Designing a minibinder against an HMA domain-containing protein

The starting design is a 94-residue minibinder that lays its third and fourth helices against a mostly helical patch of the target, an HMA domain-containing protein from Bacteroidota.

Target sequence: MQKIYFTVMIKVILYSWNEGLKKVSLTKLQIDLLGKSLKESKSNVDLLLEGNKVIFEVENPDLAKVFLHEADKLGVNCKMFVE

Starting design: SEELEEEKLEEALEEAAVELAEAGVMSPQQIRDALDLIRRAVREGKSERTVQNVILEWYRSGKISERAVVAAIRVMRRVYKTIEAVRAALAALQ

Co-folded model of the target and the binder:
Amino acid sequence: MQKIYFTVMIKVILYSWNEGLKKVSLTKLQIDLLGKSLKESKSNVDLLLEGNKVIFEVENPDLAKVFLHEADKLGVNCKMFVE
Amino acid sequence: SEELEEEKLEEALEEAAVELAEAGVMSPQQIRDALDLIRRAVREGKSERTVQNVILEWYRSGKISERAVVAAIRVMRRVYKTIEAVRAALAALQ
């Protein structure tokens, strides 16, 4: 029996940050793990620092989980949501 | 030529091996497995997404840590970028 496969999109939401946030490491994490450009990655960190939420759509739930856990270690408050 | 592409691939993999070893997040066998995966995928014309999915499967099965995932994907992206640049340069020479 052939399985039907669906692409699952996960939203990862960076909603706030804690004192001591490692800003350069967060920029690098986006580049390394999500393949974002330096410009976009730095812009996202700036938006977060200004009090805005930053949302990523990630097609693999394991990738989303790794990103979430690594971002948390860097001082970001974040959560993931499946739609 | 194909010989030059293979030489550049092996050079990129050697650099990746050093980086993974210096990161300290993978055993020597895990490093070999990651490099073999990338080498085979490049030679077979598989995408970065294919390699990424295998790495994430290793993570899901508990074989590697989250830090190893980050390091492995980082080196994989760099190898693919190097090979794409080599291929573009060779195409320009005709």
């Amino acid at each position: 029996m052939q399985k039907i496969y669906f692409t699952v999109m996960i939203k990862v939401i960076l909603y706030s940050w804690n004192e001591g946030l490692k800003k350069v490491s967060l920029t690098k994490l986006q580049i390394d793990l999500l393949g974002k450009s330096l410009k976009e990655s730095k812009s996202n960190v700036d938006l977060l620092l200004e009090g805005n939420k930053v949302i990523f759509e990630v097609e693999n739930p394991d990738l989303a989980k790794v990103f979430l856990h690594e971002a948390d270690k860097l001082g970001v408050n974040c959560k993931m949501f499946v739609e | 030529s194909e010989e030059l592409e293979e030489e550049k691939l092996e050079e990129a993999l050697e650099e990746a091996a050093v980086e993974l070893a210096e990161a300290g997040v993978m055993s020597p066998q895990q490093i070999r497995d990651a490099l073999d995966l990338i080498r085979r995928a490049v030679r077979e014309g598989k995408s970065e997404r294919t390699v990424q999915n295998v790495i994430l499967e290793w993570y899901r099965s508990g074989k590697i840590s989250e830090r190893a995932v980050v390091a492995a994907i980082r080196v994989m992206r760099r190898v693919y970028k190097t090979i794409e640049a080599v291929r573009a340069a060779l195409a320009a020479l005709q």

On helix 3, the binder's R49 and R60 form salt bridges with target E59 and D62, respectively. Binder L56 rests on target N60, D62 and L63, and binder Y59 on target D62 and V66. On helix 4, binder E66 hydrogen-bonds to target H69, while binder V69 meets target V66 and binder V70 meets target L29, L33 and E70. Further along, binder R74 pairs with target D32, and binder R77 hydrogen-bonds to the target backbone at D32 and L33.

All structures and outcomes here are computed rather than measured. Substitutions always refer to the binder, and each candidate is compared with the parent, the best design so far.

How does binding shift, if at all, with E66M?

Prediction: It shifts downward. On helix 4, methionine still lies against target V66 and H69, and it removes a negative charge from beside target E70. However, it cannot keep the glutamate's hydrogen bond to H69. In this setting, the polar contact seems to be worth more than the relief from repulsion.

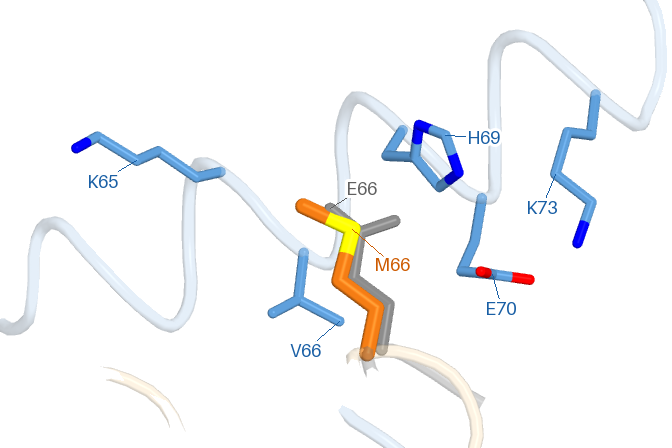
E66M near target V66, H69 and E70, with the old side chain in gray, the new one in orange and target residues in blue. Each close-up shows one of several predicted models, with close polar atoms joined by dashes; a bond that most other predictions lack is treated as absent in the text.

Would R49Y/E66K/I73V/R74A count as an affinity-maturing change?

Prediction: No, it erodes affinity severely. The candidate cannot be placed reliably on the target, so its contacts are unknown. It gives up the arginines that pair with target E59 and D32, reverses the charge beside target H69 and shortens an isoleucine that only grazes the target. Any of these could contribute.

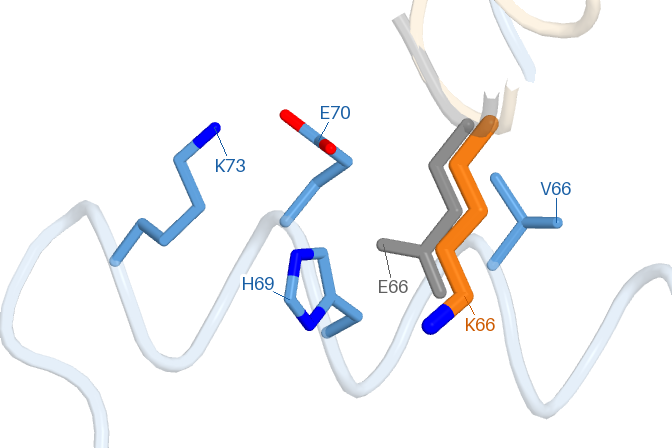
E66K beside target V66, H69, E70 and K73.

Does R49H/L56N/Y59K/R60E bind better or worse than the parent?

Prediction: Far worse, with no dependable bound arrangement. These substitutions rewrite the contact face of helix 3. Polar side chains replace the leucine and tyrosine that cover target L63 and V66, both salt-bridging arginines go, and a glutamate arrives where it could repel target D62. Their separate effects cannot be untangled.

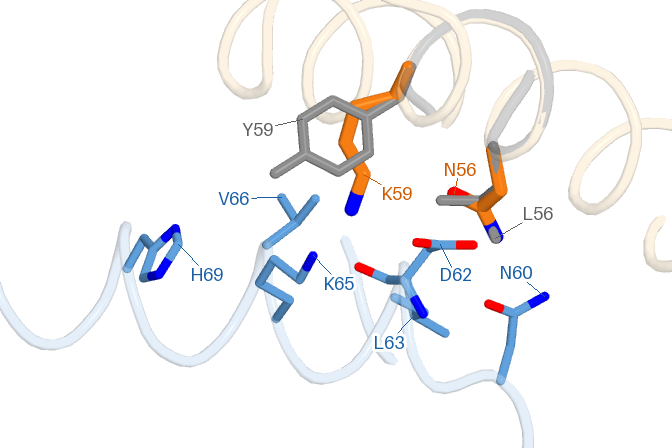
L56N and Y59K, laid onto the parent's pose, near target N60, D62, L63 and V66.

Does N53Q hold the target more tightly or more loosely?

Prediction: Neither; it binds about as well. The asparagine on helix 3 only brushes target N60, and the longer glutamine finds no lasting partner. There appears to be little to lose here in this parent.

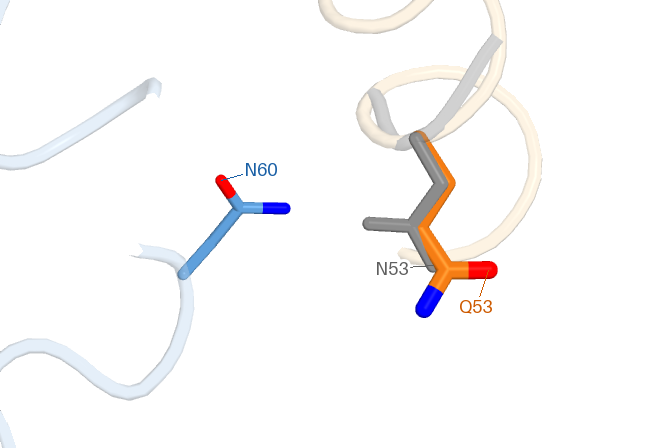
N53Q near target N60.

Which way does binding move with Y59H?

Prediction: It moves downward. The tyrosine on helix 3 leans on target D62 and V66, whereas histidine only skims V66. Binder V69 also loses its contact with that target valine. A smaller, more polar ring probably covers this nonpolar spot less well.

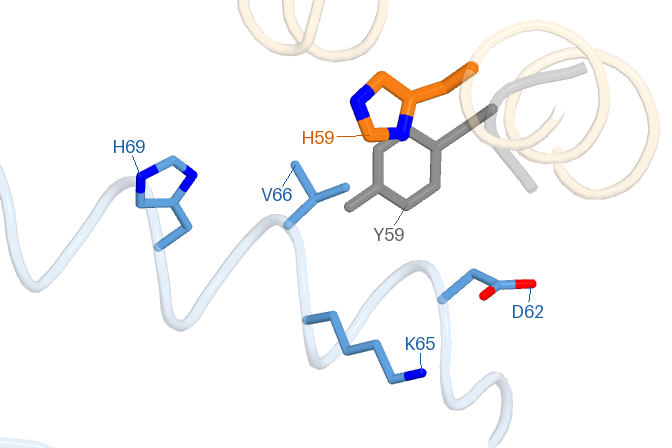
Y59H among target D62, K65, V66 and H69.

Does R77Y mature affinity?

Prediction: No, affinity stays about flat. On helix 4, the arginine's hydrogen bonds to the backbone of target D32 and L33 give way to a ring lying against target L34 and G35. Binder Y59 and R60 also ease away from target D62. The new packing may offset these losses.

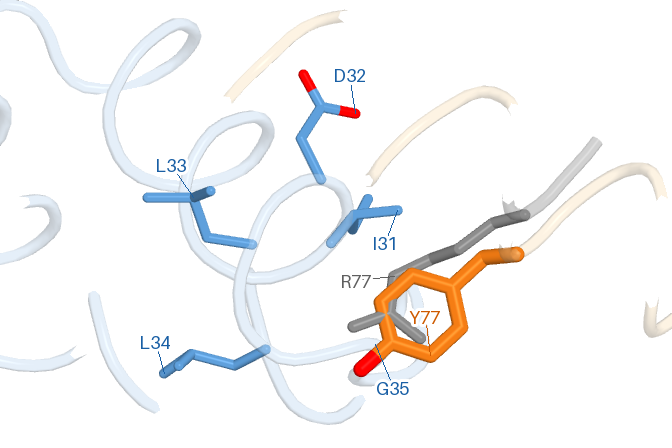
R77Y beside the target stretch from I31 to G35.

Is R67W a better or a worse binder than the parent?

Prediction: Worse. The arginine on helix 4 scarcely reaches target E70 and K73. Tryptophan settles against E70, and binder E66 now presses on that target glutamate too. The contacts do not clearly explain the decline, but they show that added contact need not improve a design.

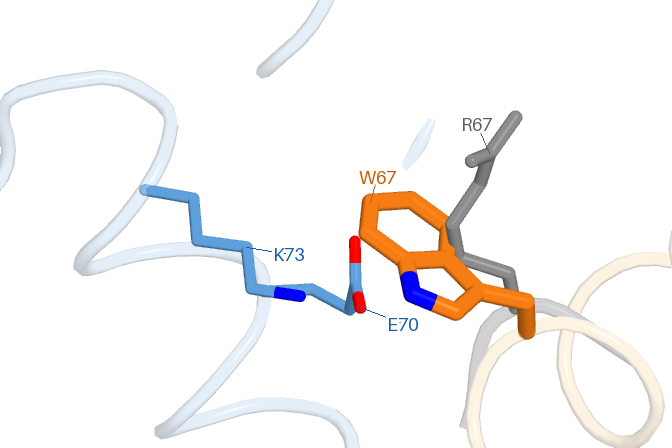
R67W facing target E70 and K73.

Is the grip tighter or looser with R67E?

Prediction: Neither; it is much the same. In place of the arginine's glancing contacts, glutamate forms a salt bridge with target K73 but also sits near the negative charge of target E70. Attraction and repulsion plausibly cancel.

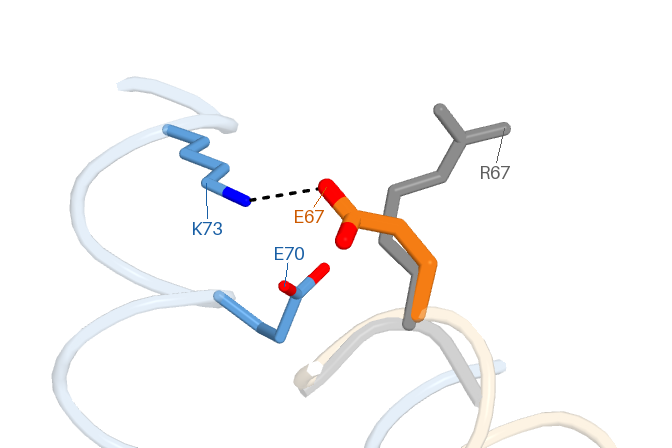
R67E near target E70 and K73.

What happens to binding with I73Y?

Prediction: It shifts upward. The isoleucine on helix 4 hardly reaches target D32, L33 and L63, while tyrosine fits against all of them. Binder R77 gains a hydrogen bond to the backbone of target I31, although binder R60 loses its salt bridge with target D62. The ring likely fills spare room beside the target's leucines, burying nonpolar surface. This candidate becomes the parent, and I73Y is carried forward.

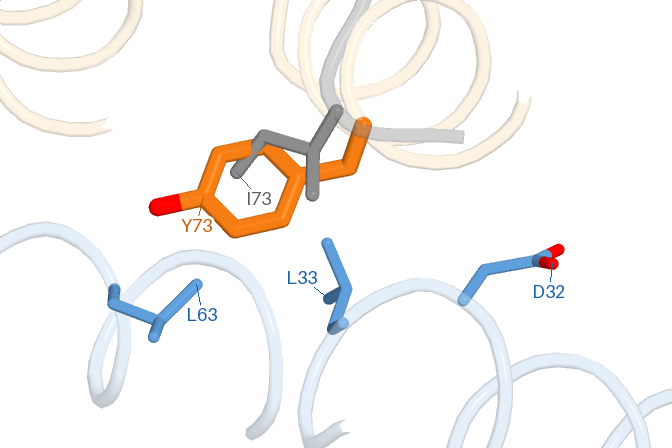
I73Y with target D32, L33 and L63.

Would R77L be an affinity-maturing step?

Prediction: No, affinity falls steeply, and the binder's position becomes uncertain. In this parent, the arginine hydrogen-bonds to the backbone of target I31, D32 and L33 and lies against D32 and G35. These residues sit at the end of a helix, where free carbonyl groups typically welcome hydrogen-bond donors. Leucine offers no such donor, and it may also lack the broad packing that tyrosine supplied in the starting design.

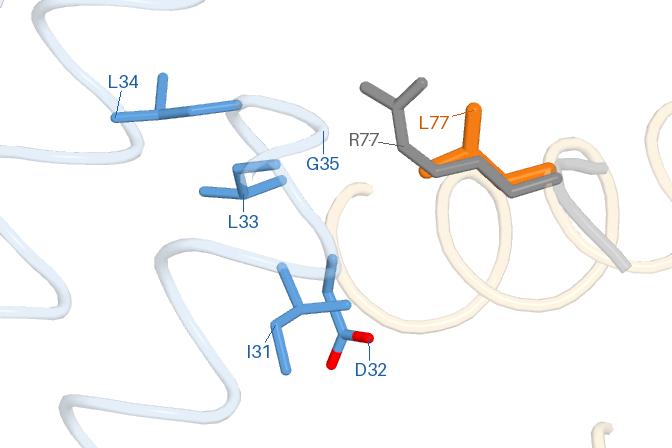
R77L near target I31, D32, L33 and G35.

How does Y59F/R60I/V70L/R74A compare with the parent?

Prediction: It binds far worse, and no trustworthy complex emerges. Helix 3 loses a hydroxyl and a positive charge near target D62. Helix 4 gains bulk where valine meets target L29 and L33, and it loses the salt bridge to target D32. A more hydrophobic face is not enough, though no single substitution can be blamed.

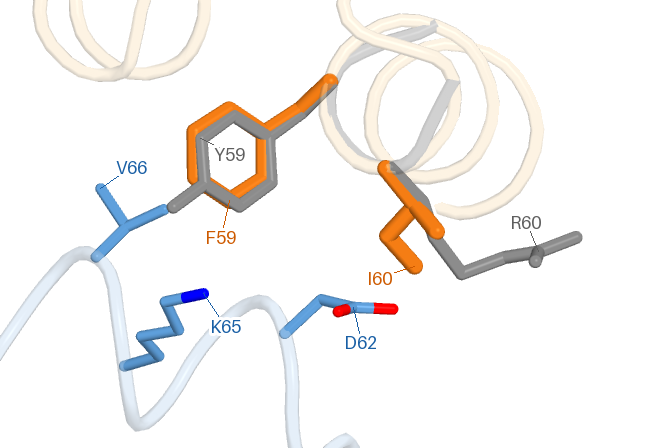
Y59F and R60I, superimposed on the parent's pose, near target D62, K65 and V66.

Does R60A tighten or loosen binding?

Prediction: Neither; it binds about as well. In this parent, the arginine on helix 3 lies against target D62 without forming a salt bridge, and alanine keeps only a faint touch. That packing appears dispensable.

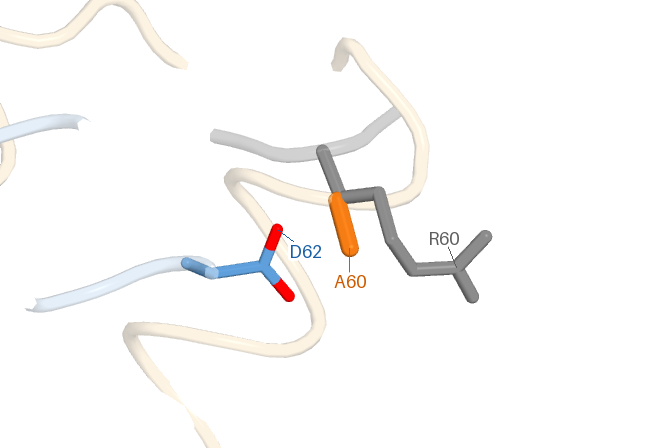
R60A next to target D62.

How does binding respond to E66K alone?

Prediction: It drops sharply. Here the glutamate hydrogen-bonds to target H69 and also forms a salt bridge with target K73. Lysine keeps the packing against target V66 and H69 but loses both polar interactions. Bringing a positive charge toward the target's K73 may add to the cost, despite the acidic E70 nearby.

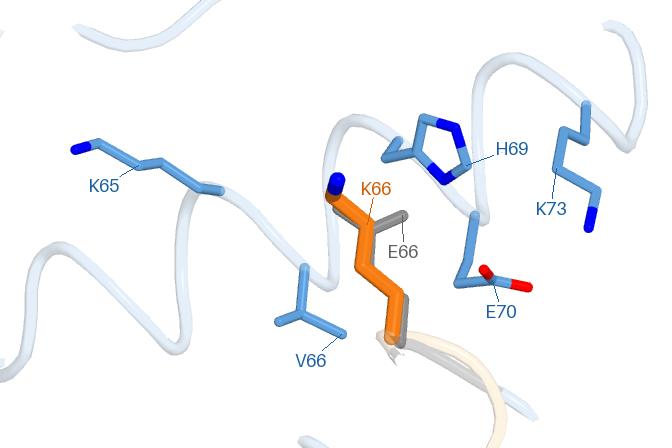
E66K among target K65, V66, H69, E70 and K73.

Does affinity mature with L56Q?

Prediction: No, it erodes badly, leaving no well-defined binding mode. The leucine on helix 3 nestles against target N60 and L63. Glutamine is comparable in size but ends in an amide, which is costly to bury without hydrogen-bond partners. The result suggests that nonpolar contact with L63 helps anchor the binder.

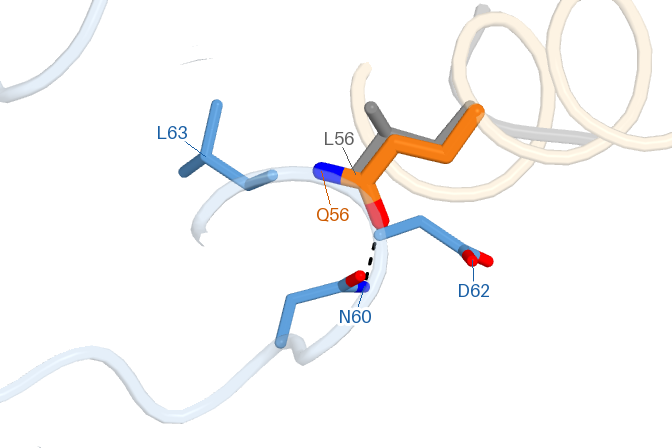
L56Q near target N60, D62 and L63.

Does R77K bind better or worse than the parent?

Prediction: Much worse. Lysine keeps the positive charge, yet it makes only fleeting contact with target I31, D32 and G35, and the backbone hydrogen bonds disappear. Charge alone is apparently insufficient. Arginine's longer reach and flat, branched tip probably let it engage several carbonyls at once.

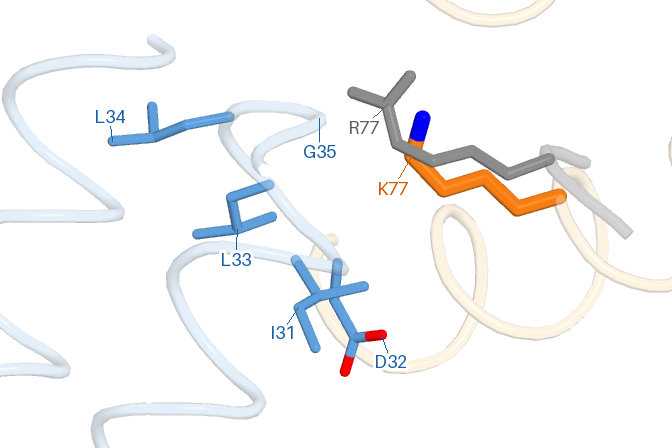
R77K alongside target I31, D32, L33 and G35.

Does Y73W bind more tightly or more loosely?

Prediction: Far more loosely, with no convincing placement on the target. The tyrosine it replaces fits against target D32, L33 and L63. Since tyrosine outperforms isoleucine here, the space seems to have a preferred size and shape, and tryptophan's double ring may exceed it.

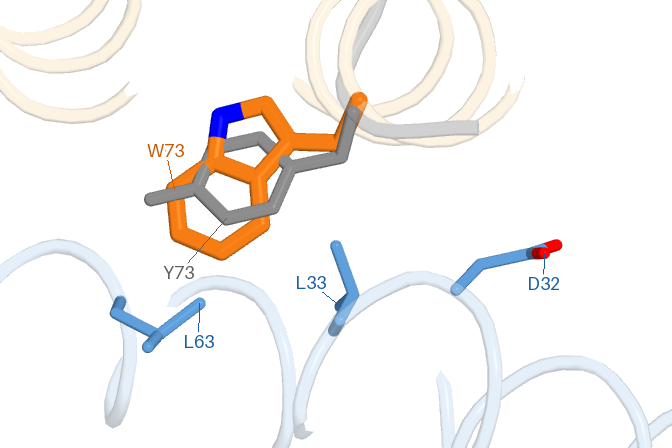
Y73W near target D32, L33 and L63.

Where does binding go with L56K/E66G/R74M/R77E?

Prediction: It goes far downward, and the arrangement of the complex is left in doubt. A charge replaces the leucine beside target L63, and glycine removes the links to target H69 and K73. Around target D32, both arginines vanish and a like-charged glutamate appears. Any or all of these could be responsible.

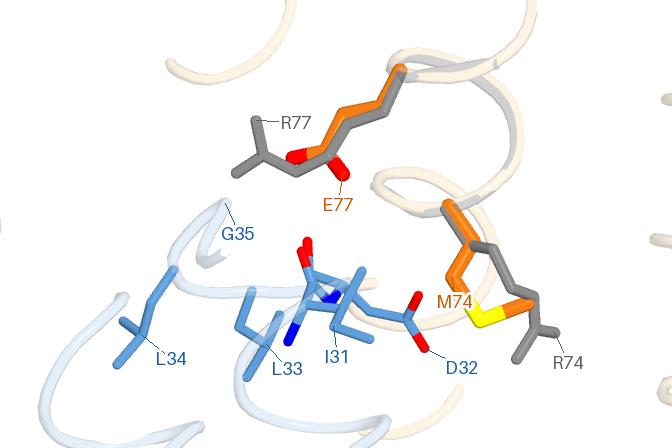
R77E and R74M, overlaid on the parent's pose, near target I31, D32, L33 and G35.

Would L56W/V70W/Y73F/R77Y mature affinity?

Prediction: No, it erodes affinity heavily, and the candidate finds no secure seat. Tryptophans replace the compact side chains against target L63 and L29, position 73 loses its hydroxyl, and the arginine that grips the target backbone is gone. Crowding is a reasonable guess, but the individual effects are unresolved.

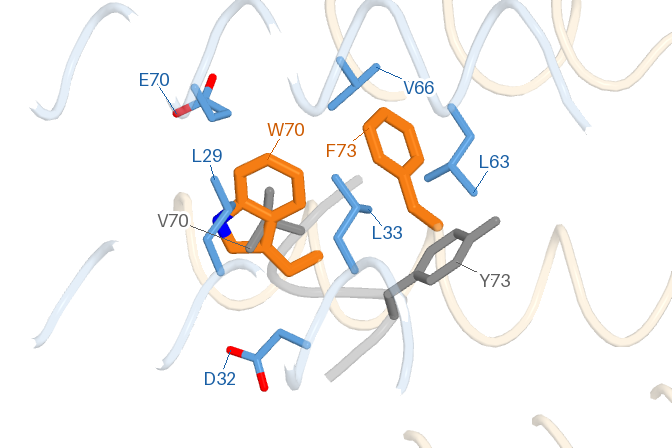
V70W and Y73F among target L29, D32, L33, L63, V66 and E70.

Is Q52G/Y59W/E66A/R67E better or worse at binding than the parent?

Prediction: Better. On helix 3, tryptophan keeps the tyrosine's contacts with target D62 and V66 and extends to K65, while position 52 has no persistent target contact before or after. On helix 4, alanine gives up the glutamate's contacts with target V66, H69 and K73, sheds its repulsion with target E70 and packs against that residue instead. The binder's new E67 brings its own negative charge near E70.

Elsewhere, binder N53 gains a hydrogen bond to target N60, and binder R60 regains its salt bridge with target D62, although it now lies near the positive target K65. The broader ring and a small shift in seating may both help, but no substitution can be credited alone. The glutamate at binder position 66 is evidently replaceable in this combination. All four substitutions are carried forward.

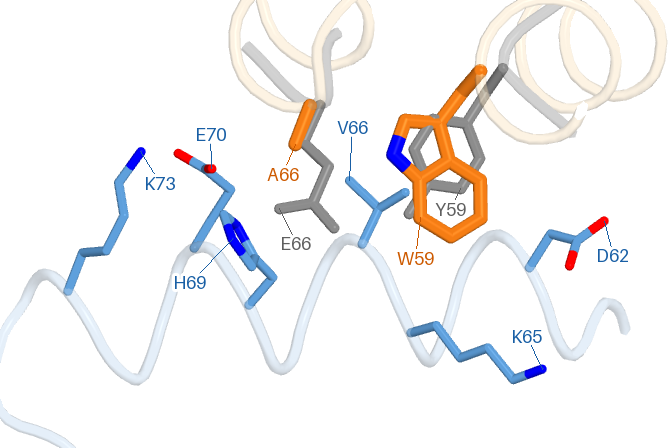
E66A and Y59W with target D62, K65, V66, H69, E70 and K73.

This candidate is the best design overall. It differs from the start by Q52G/Y59W/E66A/R67E/I73Y, has a confidently modelled interface and is predicted to bind far better than the starting design.

Final design: SEELEEEKLEEALEEAAVELAEAGVMSPQQIRDALDLIRRAVREGKSERTVGNVILEWWRSGKISAEAVVAAYRVMRRVYKTIEAVRAALAALQ

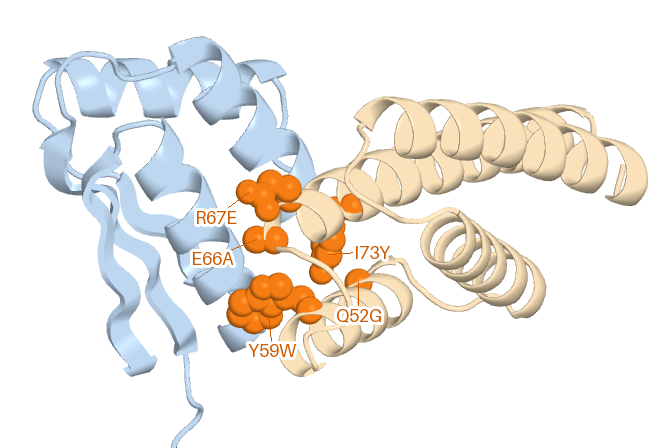
The whole final complex, with the target in pale blue, the binder in pale orange and the side chains that differ from the start as orange spheres.

What, then, does this target want from a binder? The predictions favor well-fitted cover for its nonpolar L29, L33, L63 and V66. On the binder, that means leucine at 56, tyrosine at 73 and a large aromatic at 59, where tryptophan appears in the best combination. Binder V69 and V70 complete this surface, though neither is tested alone.

At the target's I31 to G35 stretch, the predictions favor arginine at binder position 77 to hydrogen-bond with the backbone, with tyrosine a comparable substitute only as tested in the starting design. Binder R74 pairs with target D32 and is prudent to keep, although it is only ever replaced alongside other residues. Binder positions 53, 60 and 67 look more forgiving, accepting glutamine, alanine and glutamate, respectively. Position 66 depends on context, with glutamate favored over methionine or lysine and alanine working within the final combination.

The predictions argue against glutamine at binder position 56, histidine at 59, methionine or lysine at 66, tryptophan at 67 or 73, and leucine or lysine at 77. Overall, they favor filling the available nonpolar space without overfilling it, while preserving the polar contacts around target D32.